# Fitting a minibinder to a Paracoccaceae acetyltransferase

A tryptophan, the only one in the sequence, sits on a helix of our target, an acetyltransferase from Paracoccaceae (possibly one domain of it). Every structure here is modeled, so take each effect on binding as a prediction, never a measurement.

Here is the target: MDADGVRRIVAHGGLLPRKRRRAHVGEVVLIVHDDHVGRGYGASVLRALLDLADNWLGLRRLELEVNADNLFAIRLYERHGFVVEGTKRGDVLRAGELIDSHVMGRLRDTPQRKTVQPGETG

And here is our helical, 88-residue starting binder: SKNDEKFESIVLVVSLLIEQIAYLLEEDEISKEQVDRIHDAAKDLLDRLDILINSNKFSDDQKKTYKKLKKDLKKVLKKFIKKFLKKN

Backbone model:
Amino acid sequence: MDADGVRRIVAHGGLLPRKRRRAHVGEVVLIVHDDHVGRGYGASVLRALLDLADNWLGLRRLELEVNADNLFAIRLYERHGFVVEGTKRGDVLRAGELIDSHVMGRLRDTPQRKTVQPGETG
Amino acid sequence: SKNDEKFESIVLVVSLLIEQIAYLLEEDEISKEQVDRIHDAAKDLLDRLDILINSNKFSDDQKKTYKKLKKDLKKVLKKFIKKFLKKN
Repeated sequence: MDADGVRRIVAHGGLLPRKRRRAHVGEVVLIVHDDHVGRGYGASVLRALLDLADNWLGLRRLELEVNADNLFAIRLYERHGFVVEGTKRGDVLRAGELIDSHVMGRLRDTPQRKTVQPGETG
Repeated sequence: SKNDEKFESIVLVVSLLIEQIAYLLEEDEISKEQVDRIHDAAKDLLDRLDILINSNKFSDDQKKTYKKLKKDLKKVLKKFIKKFLKKN
């Protein structure tokens, strides 16, 4: 990324769109280079991706996969409204070992149907 | 400053859209809904950049950056339109 604010690529992010009846869904891809882990760049890129998804692209759901032992990333995603929705056992091979991955999802606040009359909600 | 934070946020959002468009240009097929969303977002951000360039709230260097982003976004948007809206 050569835009002002990030001269070197220290974190990489994107939204992978889905198709057809899933076109409202985006997949978040976020990679923070090892030299810059824990310096807040991942959070800044994530916030910009969410802004782009929510306010410019109008996506209603975002989803991602993350290694189950990456507690730092999971906590970051949870702070931004992602929820673990499932765990894929043995999804990733790393150094000869099978690693589980979580599927996490975030729903943008869709316009909730207002109750027809006050007091009708449960 | 508040204007500097706004500047940084806008730069990052526009840069990510440029990268998103560049990524999509490598795809053979994307849905009509995705094409429309990208096209609308890019047009809206170009309009927003024009407002920011003409504002008295940003430094000359910041305006220069907005102008570069506008040029870069227009460039990738022209390719996007050619591939997905006009010539498929």

In each round, a script swaps a few binder residues in the working design, the best we have so far. We begin without a dependable pose on the target.

Round 1. We try S9Y and V11A in the binder's first helix, where neither old residue has a known partner. My guess is that they leave binding about unchanged. Adding an aromatic ring and trimming a valine still yields no reliable pose, so we keep the starting design.

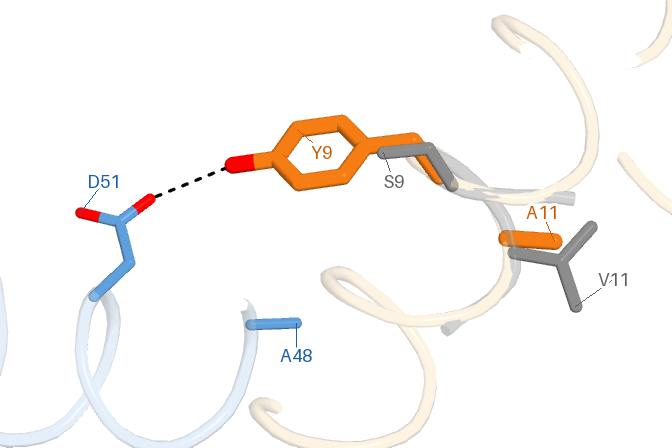
S9Y and V11A near target A48 and D51, with old side chains gray, new ones orange and target residues blue. Here and below, any dashes link polar atoms that lie close in one sampled model; the discussion ignores those that don't recur across predictions.

Round 2. Next come L16T in the first helix, E29N in a loop and R37Q in the second helix, all without established contacts. Compared with the working design, they are predicted to reduce affinity. We have lost a hydrophobic side chain and two charges, but with no settled pose we cannot say which matters.

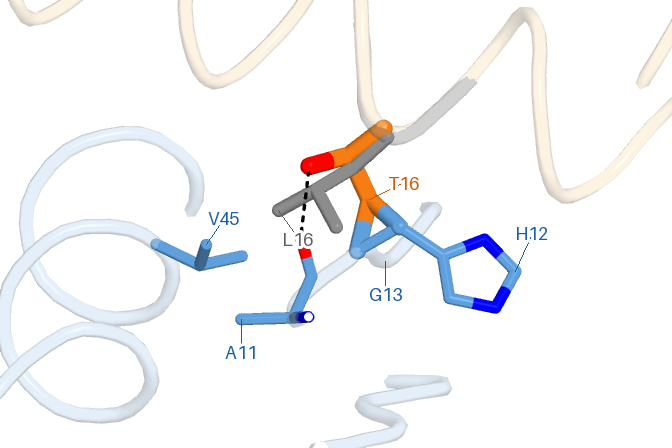
L16T with target A11, H12, G13 and V45.

Round 3. L16M and R37M put flexible, nonpolar methionine at two of those unplaced positions. Here's the takeaway: predicted binding deteriorates. The pose remains uncertain, leaving no contacts to explain why.

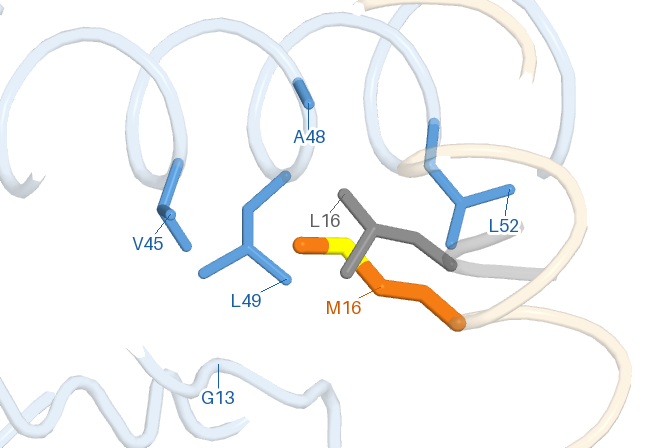
L16M with target G13, V45, A48, L49 and L52.

Round 4. Here we examine V11G in the first helix, with E33L and L45E in the second, again without known partners. Modeled binding is diminished, and the binder still finds no clear position. Glycine can loosen a helix and glutamate makes a greasy face polar, but either explanation is speculation.

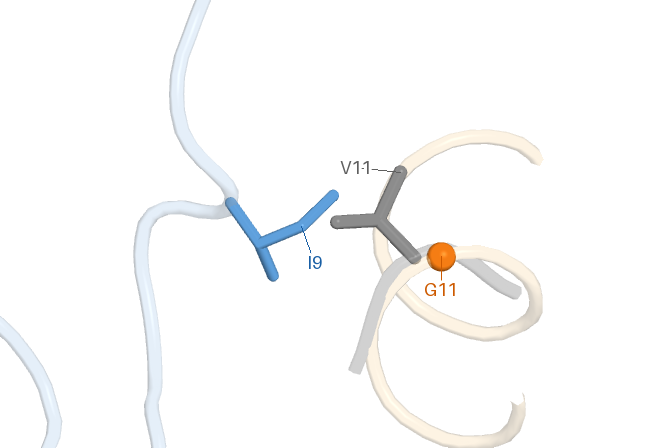
V11G with target I9.

Round 5. F7L and L17H change two first-helix hydrophobic residues whose contacts we cannot yet assign. This variant is expected to associate less readily than the working design. No trustworthy pose emerges to show us the cause, and the starting sequence stays.

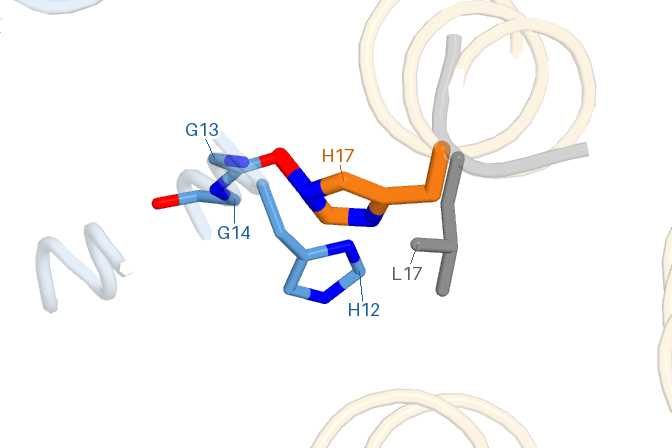
L17H with target H12, G13 and G14.

Round 6. R37K and D44G replace an arginine and an aspartate in the second helix, neither with a defined contact. The pair is likely an improvement in predicted binding, and it becomes our working design. We now have a pose: binder K37 grazes target W56, L57 and G58, and binder G44 brushes W56. Perhaps removing the aspartate lets the helix approach the tryptophan's ring, although we cannot separate the two swaps.

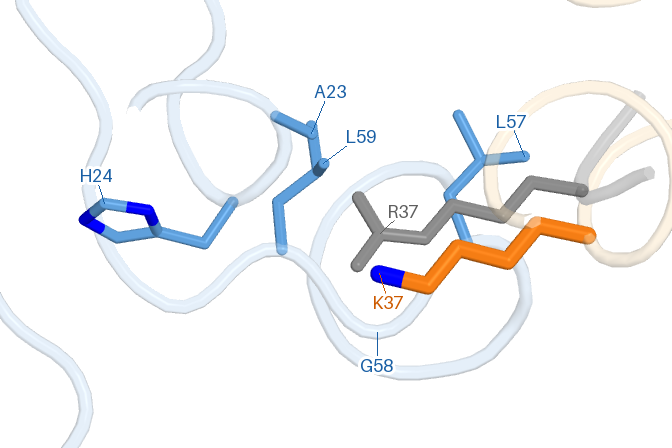
R37K with target A23, H24, L57, G58 and L59.

Round 7. Now take Q20W and K37L. Binder Q20, in the first helix, rests on target L15, while K37 skims target W56, L57 and G58. My guess is that these swaps weaken binding. The pose shifts, with W20 against target L15, P17 and L57, and L37 against target L57 and R113. The bulky ring may push the binder out of place, so touching more of the target need not help.

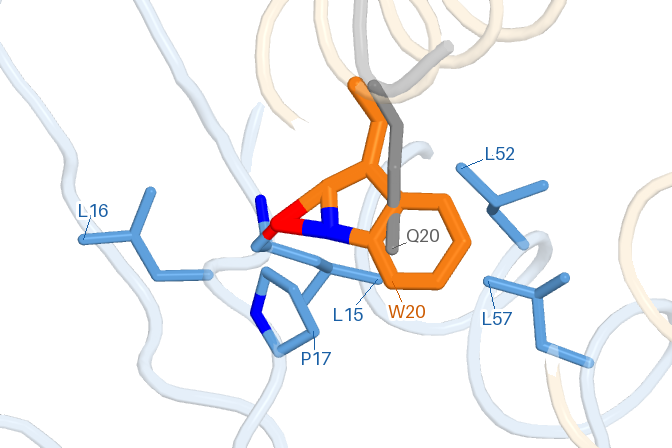
Q20W with target L15, L16, P17, L52 and L57.

Round 8. We combine E29L, A41E and L45M. The binder's loop residue E29 has no steady partner, while A41 and L45, in the second helix, both lie against target W56. Compared with the working design, this set is predicted to reduce affinity sharply. The dependable pose disappears. I suspect a charged glutamate fits poorly where a small methyl group met the ring, though the other swaps may contribute.

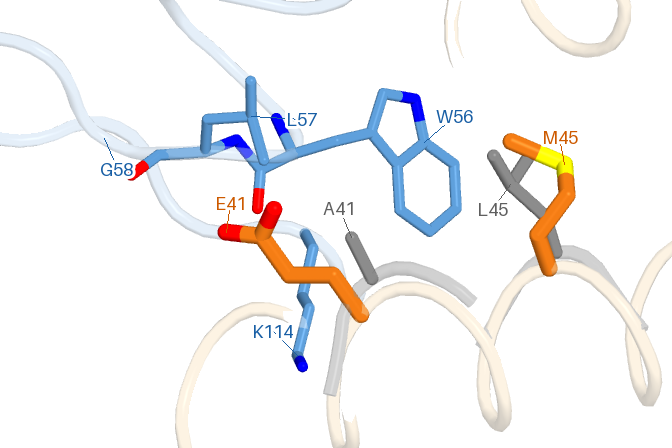
A41E and L45M laid onto the earlier pose, with target W56, L57, G58 and K114.

Round 9. V13L and I38Y enlarge a residue on each of the first two helices. Binder V13 sits on target A48, D51 and L52, and I38 only just reaches target L57. The takeaway is that predicted binding improves, and we carry both forward. L13 keeps D51 and L52 and trades A48 for W56, while Y38 settles against L57. Both longer side chains plausibly fill hydrophobic space that their predecessors left open.

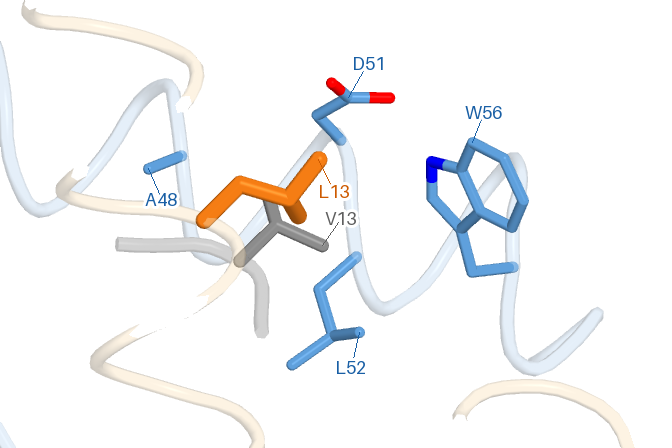
V13L with target A48, D51, L52 and W56.

Round 10. Here we examine E27R, at a loop position without a steady contact, and G44I, where the binder brushes target W56. Modeled binding is diminished. R27 finds no lasting partner, and the binder adopts a different pose, with I44 against target P17, R18 and K19. The original arrangement may have no room for a branched side chain beside the tryptophan.

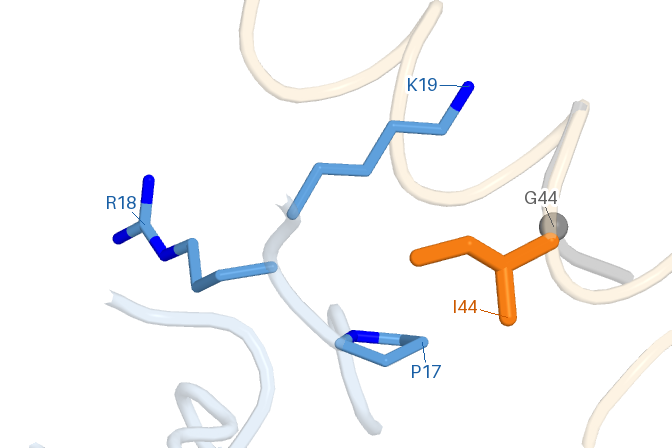
G44I with target P17, R18 and K19.

Round 11. G44L and R48V both face target W56, which binder G44 grazes and R48 leans on. This variant is expected to associate far less readily, and it has no reliable pose. Leucine may crowd the ring, as I suspect isoleucine would, while valine may be too short to replace arginine's long stem.

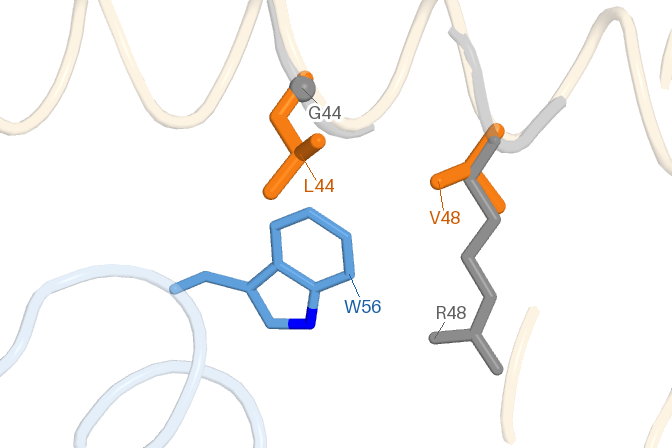
G44L and R48V laid onto the earlier pose, with target W56.

Round 12. Consider Y23W and Y38M. Binder Y23, in the first helix, touches the target's L16, and Y38 touches its L57. The pair is likely a setback for predicted binding. Yet W23 keeps that leucine and adds target G14, M38 still meets L57, and binder L24 gains target P17. The contacts do not explain the loss, though methionine may be a poor substitute for a flat, rigid ring.

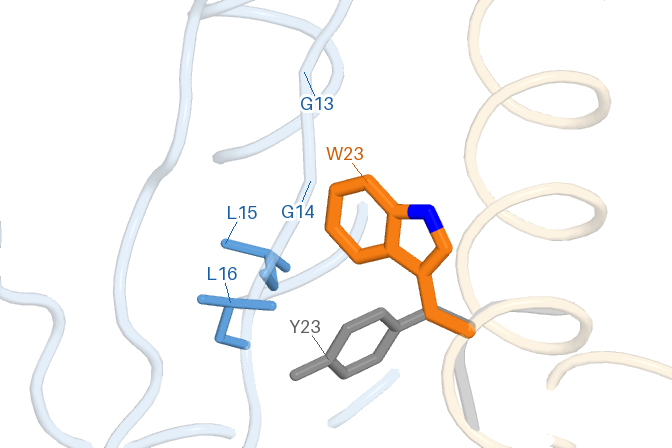
Y23W with target G13, G14, L15 and L16.

Round 13. We shorten two binder side chains with L16A and R48K. L16 lies on target A48 and L49, and R48 on target W56. My guess is that binding stays about the same, so the working design stands. A16 only skims target L49 and L52, K48 retains W56, and binder L24 picks up target P17. Lysine's hydrocarbon stem can presumably cover the ring much as arginine's does.

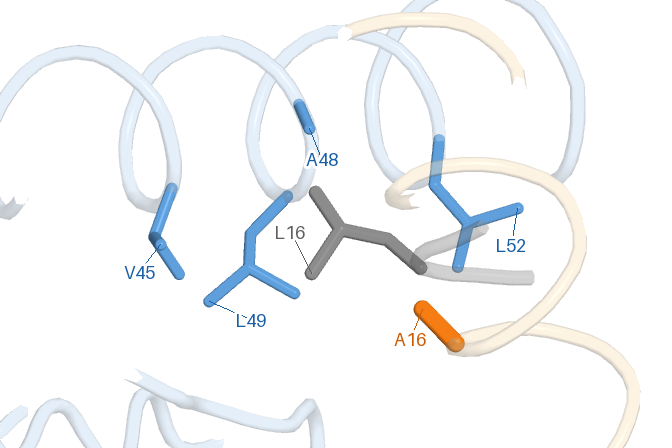
L16A with target V45, A48, L49 and L52.

Round 14. Q20E and Y38E put acids where the binder meets target L15 and L57, respectively. Compared with the working design, they are predicted to reduce affinity. E20 contacts target L15 and P17, while E38 makes only glancing contact with target P17 and L57. These nonpolar partners probably offer a carboxylate little in return for the water it sheds.

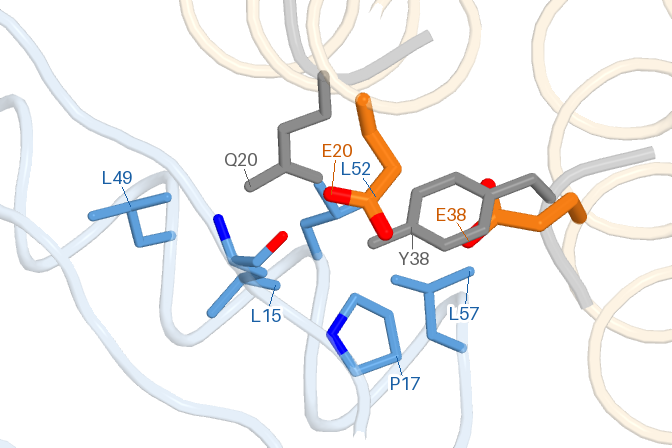
Q20E and Y38E with target L15, P17, L49, L52 and L57.

Round 15. Now we make E8T, Q20A and T65V. Binder Q20 rests on target L15, while E8 in the first helix and T65 in the third have no steady partners. The takeaway is that predicted binding improves greatly, and all three enter the working design. The pose shifts, bringing binder A20, L24 and Y38 onto target P17, and binder E27 against target K19. Alanine may let the helix nestle closer to the proline. T8 and V65 make no lasting contact, but we cannot exclude indirect help from them.

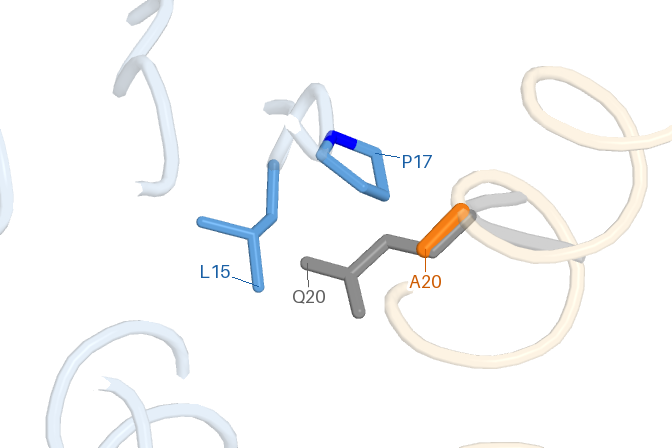
Q20A with target L15 and P17.

Round 16. Here we examine Y38I and A41V. Binder Y38 spans target P17 and L57, and A41 sits on target W56. Modeled binding is greatly diminished. I38 merely grazes L57, though V41 meets both W56 and L57, and binder L16 gains target G13. Binder A20 and Y23 come off P17, and L13 loses target D51. Removing the ring while adding bulk nearby seems to unseat the first helix as well.

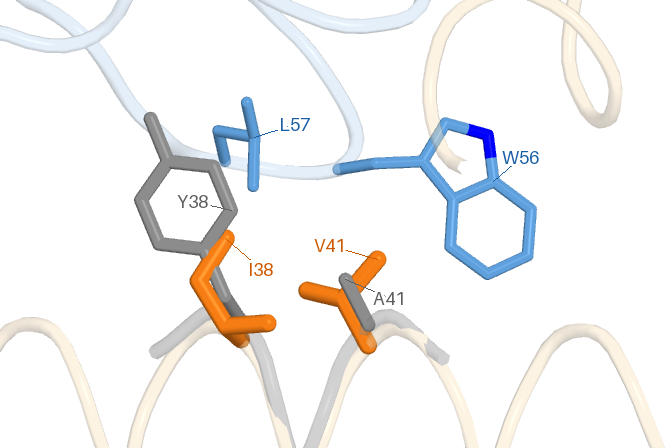
A41V and Y38I with target W56 and L57.

Round 17. L16A returns, this time with E19Q in the same helix. Binder L16 now touches target G14, A48 and L49, while E19 has no steady contact. The variant is expected to associate about as readily as the working design, which we keep. A16 brushes target L49 and L52, and Q19 brushes target G13 and G14. As in round 13, the leucine looks dispensable despite its place in the interface.

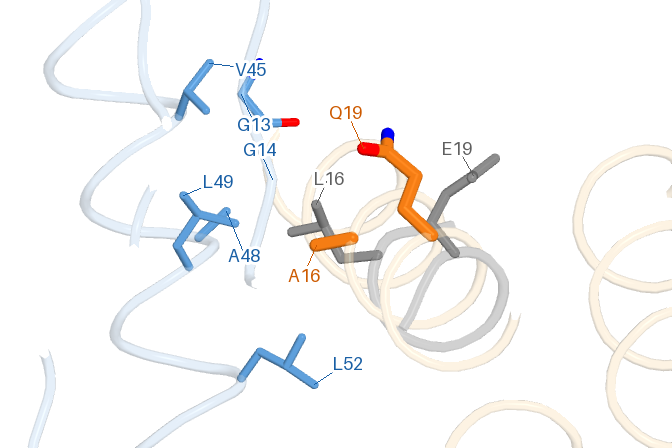
L16A and E19Q with target G13, G14, V45, A48, L49 and L52.

Round 18. L24I and L45V replace binder leucines that lie on target P17 and W56, respectively. This is likely a major setback for predicted binding. I24 now scarcely reaches P17, although V45 still meets W56 and binder L16 gains target G13. Both replacements branch close to the backbone, which may cost reach and helix stability even though they remain hydrophobic.

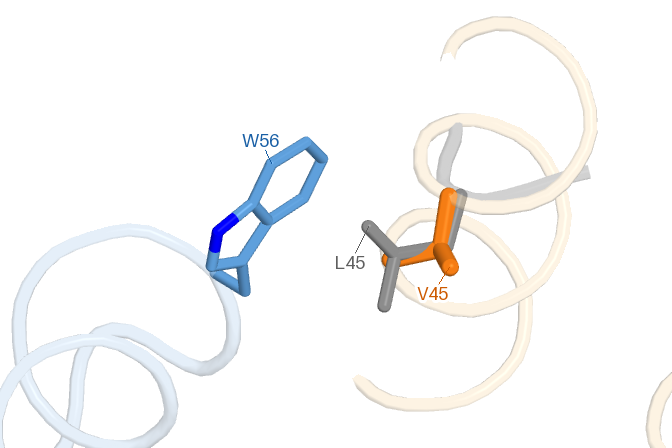
L45V with target W56.

Our best design is therefore the one from round 15, carrying E8T, V13L, Q20A, R37K, I38Y, D44G and T65V. Its modeled interface is well defined, and its predicted binding is far better than at the start.

Here is its sequence: SKNDEKFTSIVLLVSLLIEAIAYLLEEDEISKEQVDKYHDAAKGLLDRLDILINSNKFSDDQKKVYKKLKKDLKKVLKKFIKKFLKKN

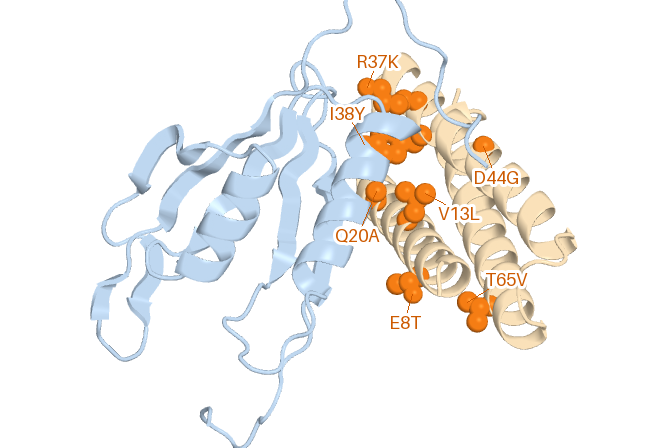
The whole final complex, with the target pale blue, the binder pale orange and side chains changed from the start as orange spheres.

So what does this target want? The predictions favor a close, mostly nonpolar fit around its W56 and P17. Against W56, they favor binder leucines at 13 and 45, alanine at 41, glycine at 44 and a long stem, arginine or lysine, at 48. Around P17, they favor alanine at 20, leucine at 24 and tyrosines at 23 and 38, with Y38 also covering target L57.

Binder L12 and L17 extend the hydrophobic face along the target helix, while position 16 appears to tolerate alanine. At the edge, binder E27 forms a salt bridge with target K19, and binder Q34 hydrogen-bonds to the backbone of target R18.

The predictions disfavor added bulk at binder positions 20, 41 and 44, acids facing the nonpolar patches, loss of the ring at 38, and branching near the backbone at 24 and 45. Because every round combines swaps, treat each single-position preference as an inference.